Edits to a nanobody against a bacterial receiver domain, trial by trial

The target is a response regulator receiver domain-containing protein from Thalassobaculum.
Target sequence: MTKICLVEDDPDLRENLAVVLGRADYDVRTASNGVHAIPMLLDWRPDMVVCDMLMPDGEGFEVLRSVQSTLPDTSFVMMSGAIGEVADVLEAARLLGADAILRKPFTPDELLETLARLRNQARTAVNVSAT
Starting nanobody, numbered straight along the chain: QVKLEESGGGSVQAGGSLRLSCAASGHTENVLYMGWFRQVPGKEREGVARIETDDGSTWYADSVRDRFTISQDNAKNTVYLQMNSLKLEDTAIYYCTLFQQPPNSPNVYLMVWGQGTQVTVSS

In silico complex, binder last:
């Protein structure tokens, strides 16, 4: 069962997304900030992280850096702000190389389709490496 | 799905040159840019160079500016990284990347990664 760490400081959005992911048969653990997320990442070692980059003081980027340095096989999905911030989304992708970016507002289907694509890519990469 | 195929890596002496190539195939609609990241084992990935597919605008990391040049072919599905004046610190795995907004998913952006190609610079 694919393990997802969901990092989101808005409690209503966090719970709503956790329900969506749970109904799609993901094993979901949540964190409300980077301080709680990073120890969980190191201990639980999820297959994917879905992280809100709008958290204060650059906490989302700290989570991303932790994943990149300690969890090289973990896919990272950024959640980003409203449509007027396309430049910020492109800059994040250019500098940090997240595996996917979901610009709010996004639909549950957009989230689930994105995660399914990343899960299939991880399976393909593992098979290529084993040969 | 999009597939990226890198080529052109290898070993070279410091001060030398290499040219990396990356060809994209499959569902290449709505590609915003293609580019290169690199990773030294045990360190974070870092961006190296990118080219926007629409207008050809480029970006370079400060550590490679004026030594590396990114370009694309006329069909804009292949990018090249010309690496000149190579230094020992340029030794890394170089990953081709593609940044895409898939059709029918206006709020989704995907970073597609190649398998990586080793570049080794020796003294």
């Amino acid at each position: 069962m694919t393990k997802i760490c969901l990092v989101e400081d808005d409690p209503d959005l966090r719970e709503n997304l956790a329900v969506v992911l749970g109904r799609a048969d993901y094993d979901v653990r949540t964190a409300s900030n980077g301080v709680h997320a990073i120890p969980m990442l190191l201990d639980w070692r999820p297959d994917m992280v879905v992280c809100d980059m709008l958290m204060p003081d650059g906490e989302g980027f700290e989570v991303l850096r932790s994943v990149q340095s300690t969890l090289p096989d973990t896919s990272f999905v950024m959640m980003s702000g409203a449509i007027g911030e396309v430049a910020d989304v492109l800059e994040a992708a250019r500098l940090l190389g997240a595996d996917a970016i979901l610009r709010k507002p996004f639909t549950p289907d957009e989230l689930l389709e994105t995660l399914a694509r990343l899960r299939n890519q991880a399976r393909t990469a593992v098979n290529v490496s084993a040969t | 799905q999009v597939k990226l195929e890198e080529s052109g890596g290898g070993s070279v002496q410091a001060g030398g040159s290499l040219r990396l190539s990356c060809a994209a195939s499959g569902h290449t609609e709505n590609v915003l840019y293609m580019g290169w990241f690199r990773q030294v084992p045990g360190k974070e990935r870092e961006g190296v160079a990118r080219i926007e597919t629409d207008d050809g605008s480029t970006w370079y990391a400060d550590s490679v500016r004026d030594r590396f040049t990114i370009s694309q072919d006329n069909a804009k599905n292949t990018v090249y990284l010309q690496m000149n004046s190579l230094k020992l610190e340029d030794t890394a795995i170089y990953y081709c990347t593609l940044f895409q907004q898939p059709p029918n998913s206006p709020n989704v952006y995907l970073m597609v990664w190649g398998q990586g190609t080793q570049v080794t610079v020796s003294s």
The structures and binding outcomes below are all computed estimates, not measurements, and only experiments could confirm them.

Trial 1 combined p.Thr28Ile + p.Glu52Asp + p.Met111Arg, one edit in each of the three binding loops (CDR1, CDR2 and CDR3). Thr28 had no steady contact. Glu52 formed a salt bridge with the target's Arg94, and Met111 lay against Ala93 and Asp99, with a backbone-to-backbone hydrogen bond to Asp99. The calculation was neutral on this set, so the start remained the running best. Ile28 still touched nothing steadily, and Asp52 lost the salt bridge, perhaps because its side chain is shorter. Arg111 kept the Asp99 backbone bond, and its side chain added hydrogen bonds to the backbone of Ala93 and Ala98.

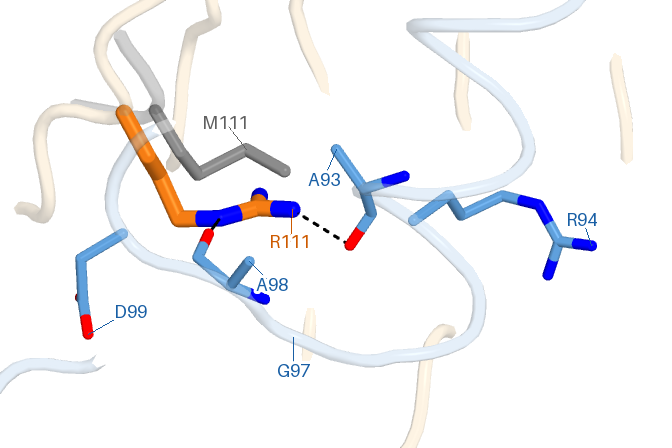
Close-up of p.Met111Arg, with the old side chain in gray, the new one in orange and target residues Ala93, Arg94, Gly97, Ala98 and Asp99 in blue. In every panel, a dashed line is a polar contact in that particular model; the text counts only contacts that most of the models share.

Trial 2 stayed within CDR3: p.Pro102Val + p.Tyr109Lys + p.Leu110Lys. Pro102 and Leu110 both rested against the target's Arg117. Tyr109 lay on Val89 and Ile101, shared a backbone-to-backbone hydrogen bond with Ile101, and bonded to Arg103 through its side chain. This set was strongly disfavored by the calculation and was dropped. The model could not place the variant reliably, so its new contacts can't be read. One likely factor is charge, since two added lysines would face a surface already carrying Arg103 and Arg117.

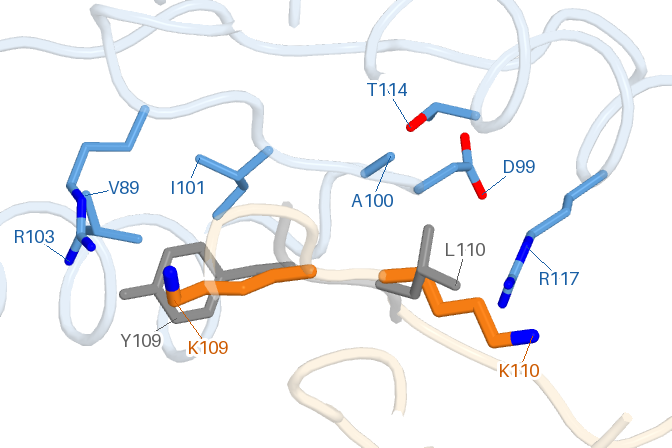
Close-up of p.Tyr109Lys and p.Leu110Lys, the variant laid onto the earlier design's pose, near target residues Val89, Ile101, Arg103 and Arg117.

Trial 3 tested p.Pro106Asn + p.Asn107Asp + p.Leu110Val, again in CDR3. Pro106 only grazed Arg103 and Glu110. Asn107 was far busier: it shared a backbone-to-backbone hydrogen bond with Arg103, its side chain bonded to the backbone of Pro105, its own backbone bonded to Glu110, and it also lay against Phe106. Leu110 rested on Arg117. The calculation strongly disfavored the set, and the running best stood. No dependable placement came out, but Asp107 would put a negative charge beside Glu110, which may have hurt.

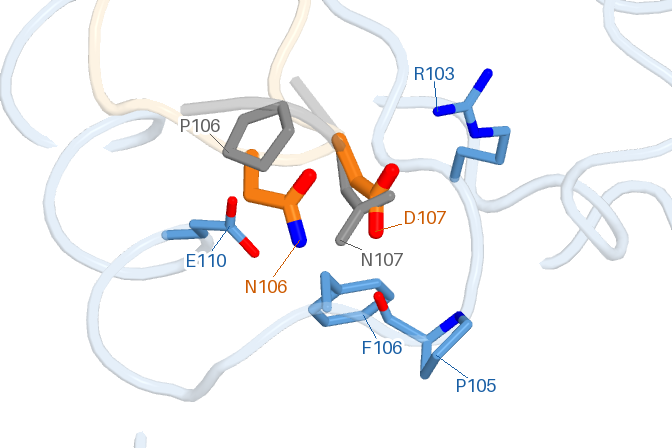
Close-up of p.Asn107Asp and p.Pro106Asn, the variant laid onto the earlier design's pose, near target residues Arg103, Pro105, Phe106 and Glu110.

Trial 4 returned to the positions of trial 1 with different residues: p.Thr28Ile + p.Glu52Phe + p.Met111Gln. As before, Thr28 was idle, Glu52 held Arg94, and Met111 sat against Ala93 and Asp99. This version was strongly disfavored by the calculation and went no further. The variant's pose was too uncertain to show contacts. Ile28 had been tolerated in trial 1, so suspicion falls on the other two edits; Phe52, for one, cannot form a salt bridge with Arg94.

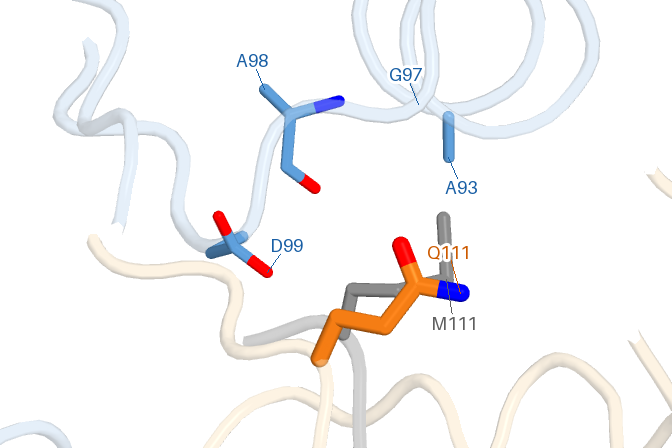
Close-up of p.Met111Gln near target residues Ala93, Gly97, Ala98 and Asp99.

Trial 5 made three CDR3 edits, p.Phe99Ile + p.Pro106Gln + p.Val108Ala. Phe99 lay on Leu90, Ala93 and Ile101, Pro106 grazed Arg103 and Glu110, and Val108 rested on Leu102 and Glu110. The set was plainly disfavored by the calculation, leaving the running best in place. Ile99 had no steady contact, Gln106 gained a hydrogen bond from its backbone to Glu110, and Ala108 made only faint contacts. The smaller Ala108 probably gave up some hydrophobic contact, though its share of the loss can't be separated out.

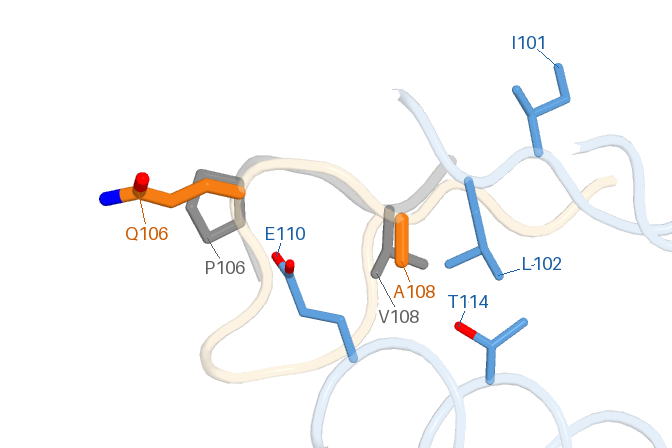
Close-up of p.Val108Ala and p.Pro106Gln near target residues Ile101, Leu102, Glu110 and Thr114.

In trial 6 the edits were p.Tyr33Ile + p.Glu52Ser + p.Leu110Trp, in CDR1, CDR2 and CDR3. Tyr33 lay against Arg94, Glu52 formed its salt bridge with the same arginine, and Leu110 rested on Arg117. The calculation strongly disfavored the combination, and it was not kept. With no reliable placement, the new contacts are unknown. Two edits together removed an aromatic ring and a negative charge from around Arg94, a plausible part of the cost.

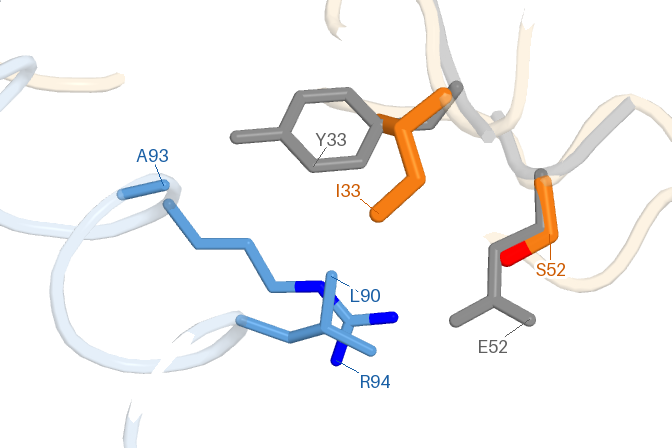
Close-up of p.Tyr33Ile and p.Glu52Ser, the variant laid onto the earlier design's pose, near target residues Leu90, Ala93 and Arg94.

Trial 7 brought p.Tyr33Phe + p.Phe99Leu + p.Met111Arg. Tyr33 sat on Arg94, Phe99 covered Leu90, Ala93 and Ile101, and Met111 touched Ala93 and Asp99. This set was favored by the calculation, and all three edits were carried forward. Phe33 stayed on Arg94, while Leu99 merely grazed Leu90. The side chain of Arg111 bonded to the backbone of Ala93 and Ala98, and its own backbone bonded to Gln121. Arg111's polar reach is a reasonable explanation, but the same edit was neutral in trial 1's company, so the credit stays shared.

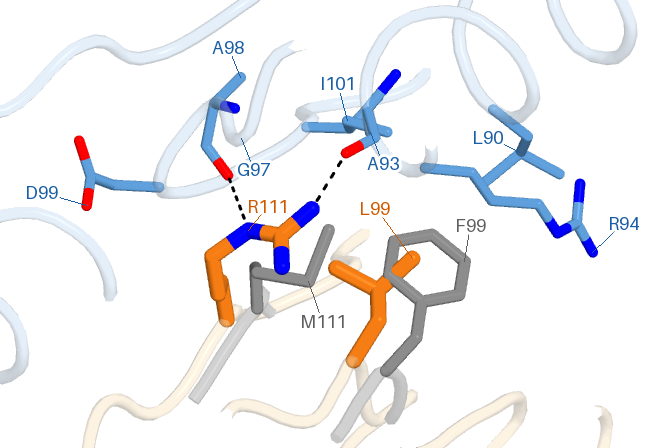
Close-up of p.Met111Arg and p.Phe99Leu near target residues Leu90, Ala93, Ala98, Asp99 and Ile101.

Trial 8 tried p.Thr28Ile + p.Glu52Asp + p.Ser105Met on the new running best. Thr28 was still idle, Glu52 still paired with Arg94, and Ser105, in CDR3, just brushed Glu110 and Glu113. The calculation came out level, so nothing was carried forward. Asp52 only grazed Arg94, whereas Met105 settled against Glu110, Glu113 and Thr114. A longer side chain at 105 may have offset the lost salt bridge.

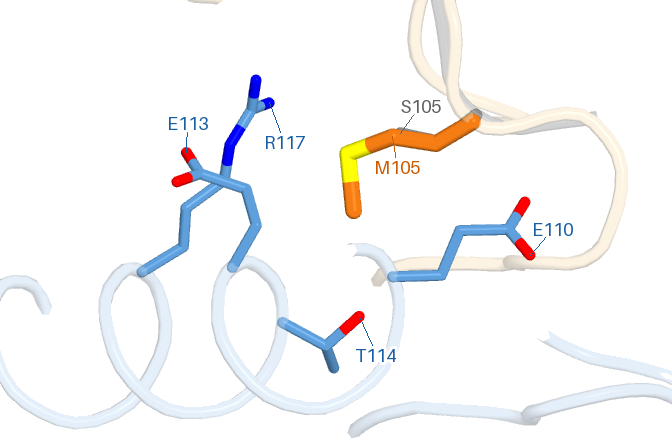
Close-up of p.Ser105Met near target residues Glu110, Glu113, Thr114 and Arg117.

Trial 9 was p.Leu32Met + p.Val108Gly + p.Leu110Phe. Leu32, in CDR1, lay on Leu90. Val108 rested on Leu102, Glu110 and Thr114, and Leu110 on Arg117 and Leu118. The set was strongly disfavored by the calculation and was discarded. Met32 kept Leu90, Phe110 held Thr114 and Arg117, but Gly108 barely met Ile101 and Leu102. As with Ala108 earlier, the loss of side-chain bulk at 108 fits the result without being isolated as its cause.

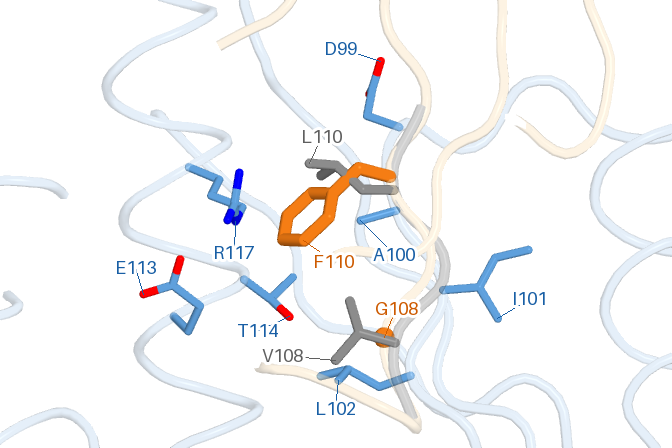
Close-up of p.Leu110Phe and p.Val108Gly near target residues Ile101, Leu102, Thr114 and Arg117.

Trial 10 paired a small change with two larger ones in CDR3: p.Leu99Ile + p.Pro106Val + p.Leu110Gly. Leu99 grazed Leu90, Pro106 had a backbone hydrogen bond to Arg103, and Leu110 lay on Arg117 and Leu118. Once more the calculation strongly disfavored the edits, and the running best held. Ile99 grazed Ala93 instead, and Val106 kept its bond. Gly110 lost both former partners, as expected for a residue with no side chain to offer.

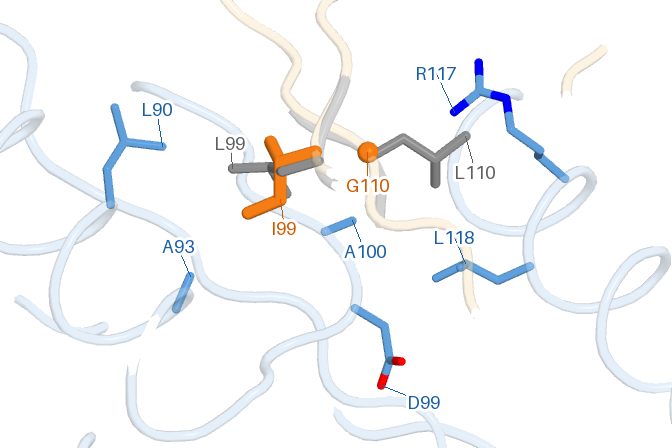
Close-up of p.Leu110Gly and p.Leu99Ile near target residues Leu90, Ala93, Arg117 and Leu118.

Trial 11 changed three of the best-connected CDR3 residues, p.Asn107Tyr + p.Tyr109Val + p.Arg111Ile. Asn107 had its network with Arg103, Pro105 and Glu110. Tyr109 lay on Leu90 and Ile101, with a backbone pairing to Ile101, and Arg111 bonded to the backbone of Ala93 and Ala98. The outcome was strongly disfavored by the calculation, so the edits were rejected. The variant had no trustworthy pose. Val109 lacks an aromatic ring and Ile111 cannot hydrogen-bond through its side chain, which would fit the drop.

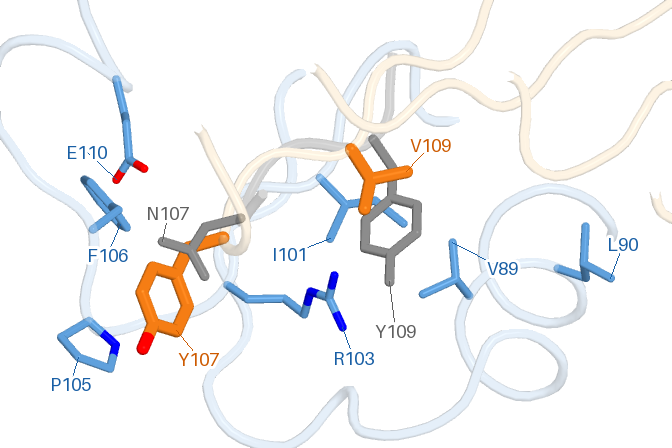
Close-up of p.Asn107Tyr and p.Tyr109Val near target residues Leu90, Ile101, Arg103, Pro105 and Glu110.

Trial 12 reused two edits from trial 8 beside a new one in CDR2: p.Thr28Ile + p.Arg50Gly + p.Ser105Met. Thr28 was idle and Ser105 brushed Glu110 and Glu113. Arg50 had a salt bridge with Glu91 but also sat close to the like-charged Arg94. The calculation favored this set, which became the running best. Gly50 made no steady contact, and Met105 lay on Glu110 and Glu113. In the framework, Gln39 and Arg45 gained hydrogen bonds to Gln68. Relief of the repulsion between Arg50 and Arg94 is a likely contributor, though not an isolated one.

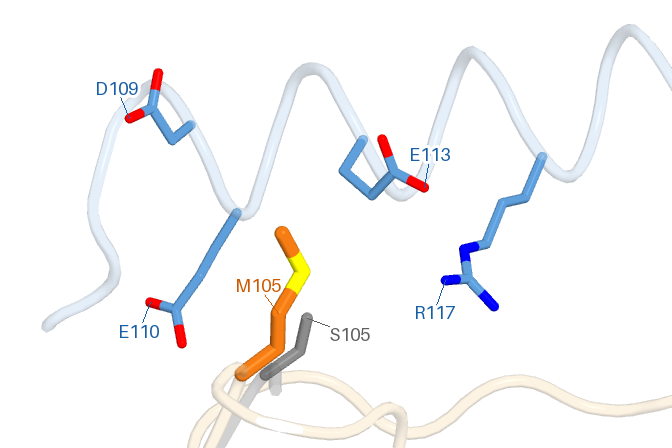
Close-up of p.Ser105Met near target residues Asp109, Glu110, Glu113 and Arg117.

Trial 13 was p.Leu32Tyr + p.Glu52Ser + p.Pro102Gln. Leu32 lay on Leu90, Glu52 touched Leu90 and bridged to Arg94, and Pro102 rested on Arg117. These edits were plainly disfavored by the calculation and not adopted. The whole binder shifted: Tyr32 barely met Leu90, Ser52 had no steady contact, and Gln102 made a hydrogen bond to Arg117. Glu44, in the framework, also lost its salt bridge with Arg65. That lost charge pairing may explain part of the decline.

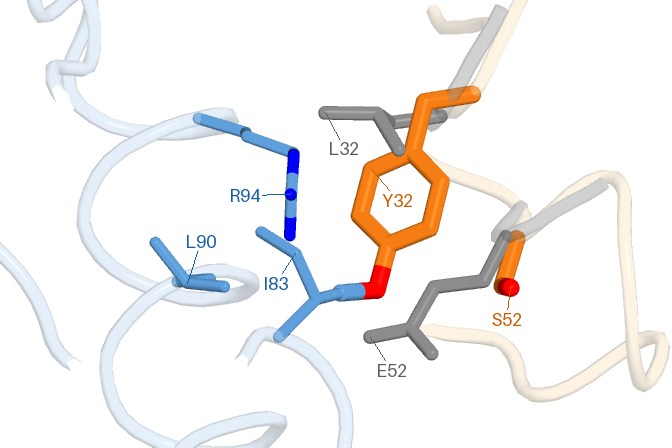
Close-up of p.Leu32Tyr and p.Glu52Ser, the old binder laid onto the new pose, near target residues Ile83, Leu90 and Arg94.

Trial 14 made the CDR3 edits p.Leu99Val + p.Leu110Ile + p.Val112Tyr. Leu99 lay on Ala93, Leu110 on Thr114 and Arg117, and Val112 just brushed Gln121. The result was plainly disfavored by the calculation, and the running best was unchanged. Val99 lost steady contact, Ile110 kept both partners, and Tyr112 gained Gln121. Meanwhile the framework hydrogen bonds to Gln68 disappeared, as did Leu32's contact with Leu90. The shorter Val99 may have played a part, but the contacts don't settle it.

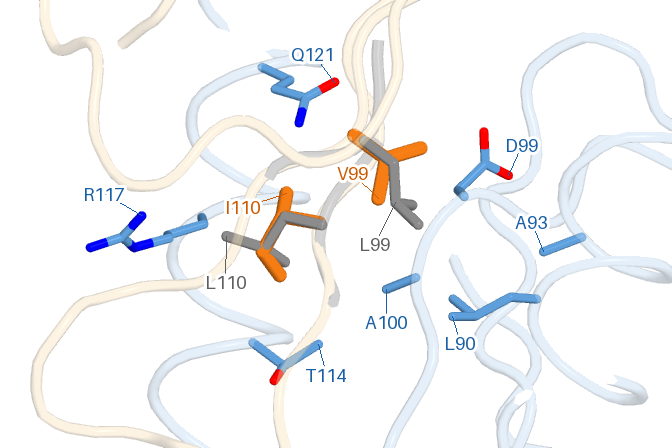
Close-up of p.Leu110Ile and p.Leu99Val near target residues Leu90, Ala93, Thr114 and Arg117.

Trial 15 tested p.Phe33Met + p.Tyr109Gly + p.Leu110Ile. Phe33 lay on Arg94, Tyr109 on Val89 and Ile101, and Leu110 on Thr114 and Arg117. The calculation plainly disfavored this trio, and it was left behind. Met33 and Ile110 held their partners. Gly109 kept only the backbone pairing with Ile101, and the framework contacts with Arg65 and Gln68 were lost. The missing tyrosine side chain is the most visible local loss and a probable contributor.

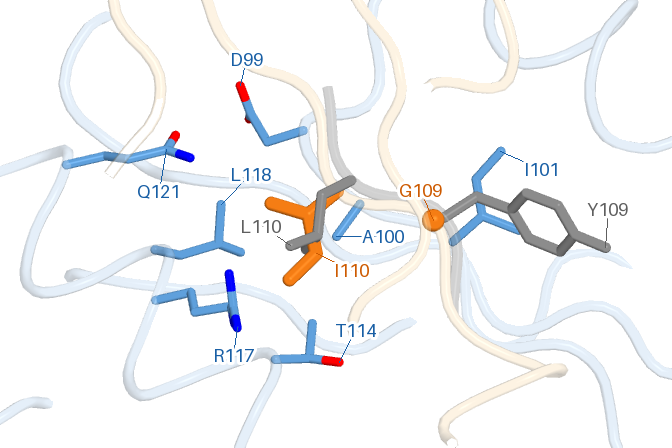
Close-up of p.Leu110Ile and p.Tyr109Gly near target residues Ile101, Thr114, Arg117 and Leu118.

Trial 16 combined p.Glu52Phe + p.Asn107Pro + p.Leu110Phe. Glu52 touched Leu90 and bridged to Arg94, Asn107 had its full hydrogen-bond network, and Leu110 rested on Thr114 and Arg117. This was strongly disfavored by the calculation, so no edit was retained. Phe52 lay on Leu90 and Arg94, and Phe110 reached more of the surface, including Ala100 and Leu118. Pro107 kept the backbone pairing with Arg103 but lost the bonds to Pro105 and Glu110. Those lost polar contacts probably outweighed the added aromatic ones.

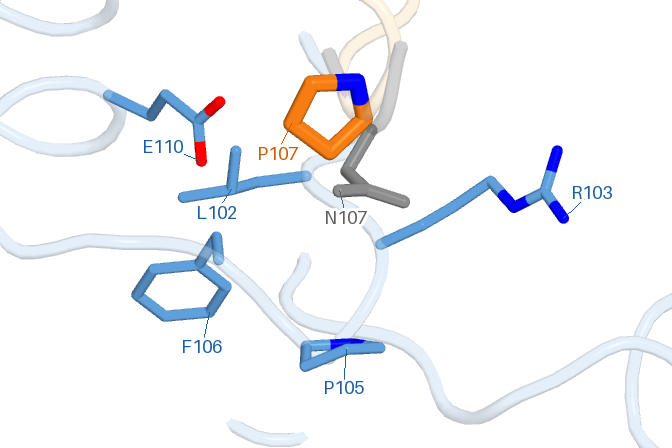
Close-up of p.Asn107Pro near target residues Leu102, Arg103, Pro105, Phe106 and Glu110.

Trial 17 was p.Glu52Asp + p.Gln100Arg + p.Arg111Gln. Glu52 had its salt bridge with Arg94, Gln100 in CDR3 had no steady contact, and Arg111 bonded to the backbone of Ala93, Leu96 and Ala98. The set was favored by the calculation, and all three edits entered the running best. Asp52 just grazed Leu90, and Arg100 came near the like-charged Arg117, neither an obvious gain. Gln111 kept a side-chain bond to the backbone of Ala93 and the backbone pairing with Asp99. Framework residues Arg45 and Trp113 gained bonds to the backbone of Gly97 and Ala98, which may account for some of the improvement.

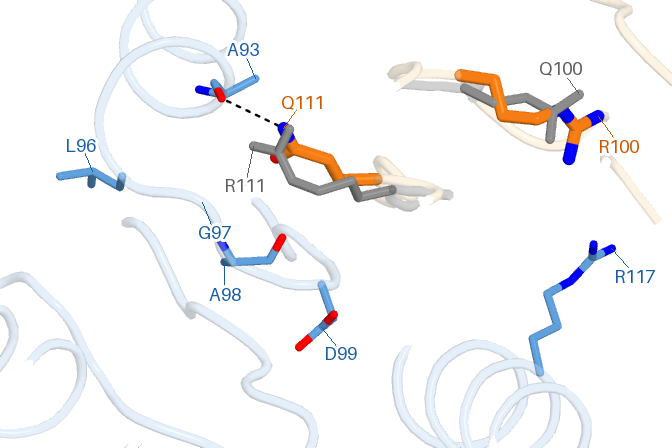
Close-up of p.Arg111Gln and p.Gln100Arg near target residues Ala93, Leu96, Ala98, Asp99 and Arg117.

Trial 18 changed three neighbors in CDR3, p.Pro106Glu + p.Val108Asn + p.Tyr109Lys. Pro106 grazed Arg103 and Glu110, Val108 lay on Leu102 and Glu110, and Tyr109 sat on Val89 while bonding to Ile101 and Arg103. The calculation strongly disfavored the set, and the running best was kept. No reliable pose emerged. Swapping the hydrophobic Val108 for a polar residue and the aromatic Tyr109 for a charged one suits this patch poorly, which would fit the outcome.

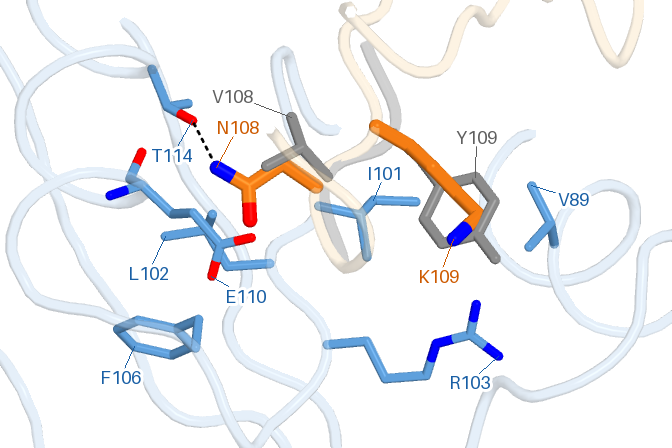
Close-up of p.Val108Asn and p.Tyr109Lys near target residues Val89, Ile101, Leu102, Arg103 and Glu110.

The overall best is therefore the design from trial 17, strongly favored over the start by the calculation. It carries p.Thr28Ile + p.Tyr33Phe + p.Arg50Gly + p.Glu52Asp + p.Phe99Leu + p.Gln100Arg + p.Ser105Met + p.Met111Gln.
Final nanobody: QVKLEESGGGSVQAGGSLRLSCAASGHIENVLFMGWFRQVPGKEREGVAGIDTDDGSTWYADSVRDRFTISQDNAKNTVYLQMNSLKLEDTAIYYCTLLRQPPNMPNVYLQVWGQGTQVTVSS

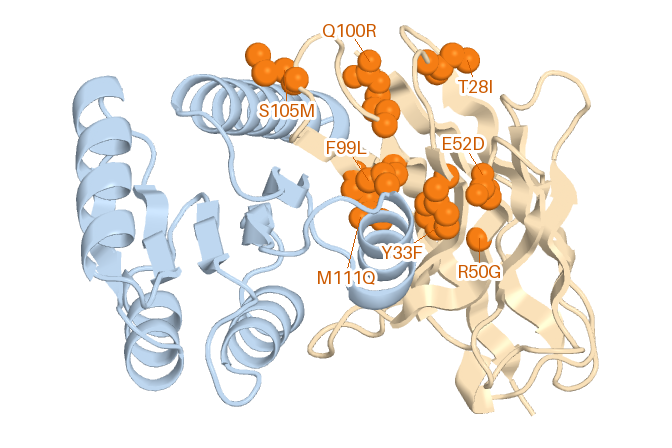
The whole final complex, with the target in pale blue, the binder in pale orange and the side chains that differ from the start as orange spheres.

What the predictions favor is a CDR3 that lines the target from Val89 to Glu110. Asn107 looks central: Asp, Tyr and Pro there all appeared in strongly disfavored sets, so its hydrogen-bonding amide seems worth keeping. Position 109 appears to want tyrosine, since Lys, Val and Gly all fared badly. Position 108 appears to want a hydrophobic side chain of valine's size, not Ala, Gly or Asn. Every replacement of Leu110, Pro102 or Pro106 also came in a losing set, so keeping them is the cautious choice, although none was tested alone.

Around Arg94, an aromatic residue at 33 is the safer option, with Tyr and Phe both accepted. Dropping the positive charge at 50 came with a gain. Asp at 52 was tolerated even without a firm salt bridge, while Ser and Phe appeared only in losing sets. At 99, Leu sat in a favored set, whereas Ile and Val did not. Met at 105 suits the Glu110 and Glu113 surface at least as well as Ser. At 111, a polar side chain that can reach the target's backbone looks useful: Arg and Gln each appeared in a favored set, though Gln also appeared in a losing one, and Ile only in a losing one. The main things to avoid are extra lysines near Arg103 and Arg117, negative charge beside Glu110, and trimming the hydrophobic and aromatic side chains at 108 and 109. Arg100 near Arg117 is a reminder that a like charge is not always ruled out.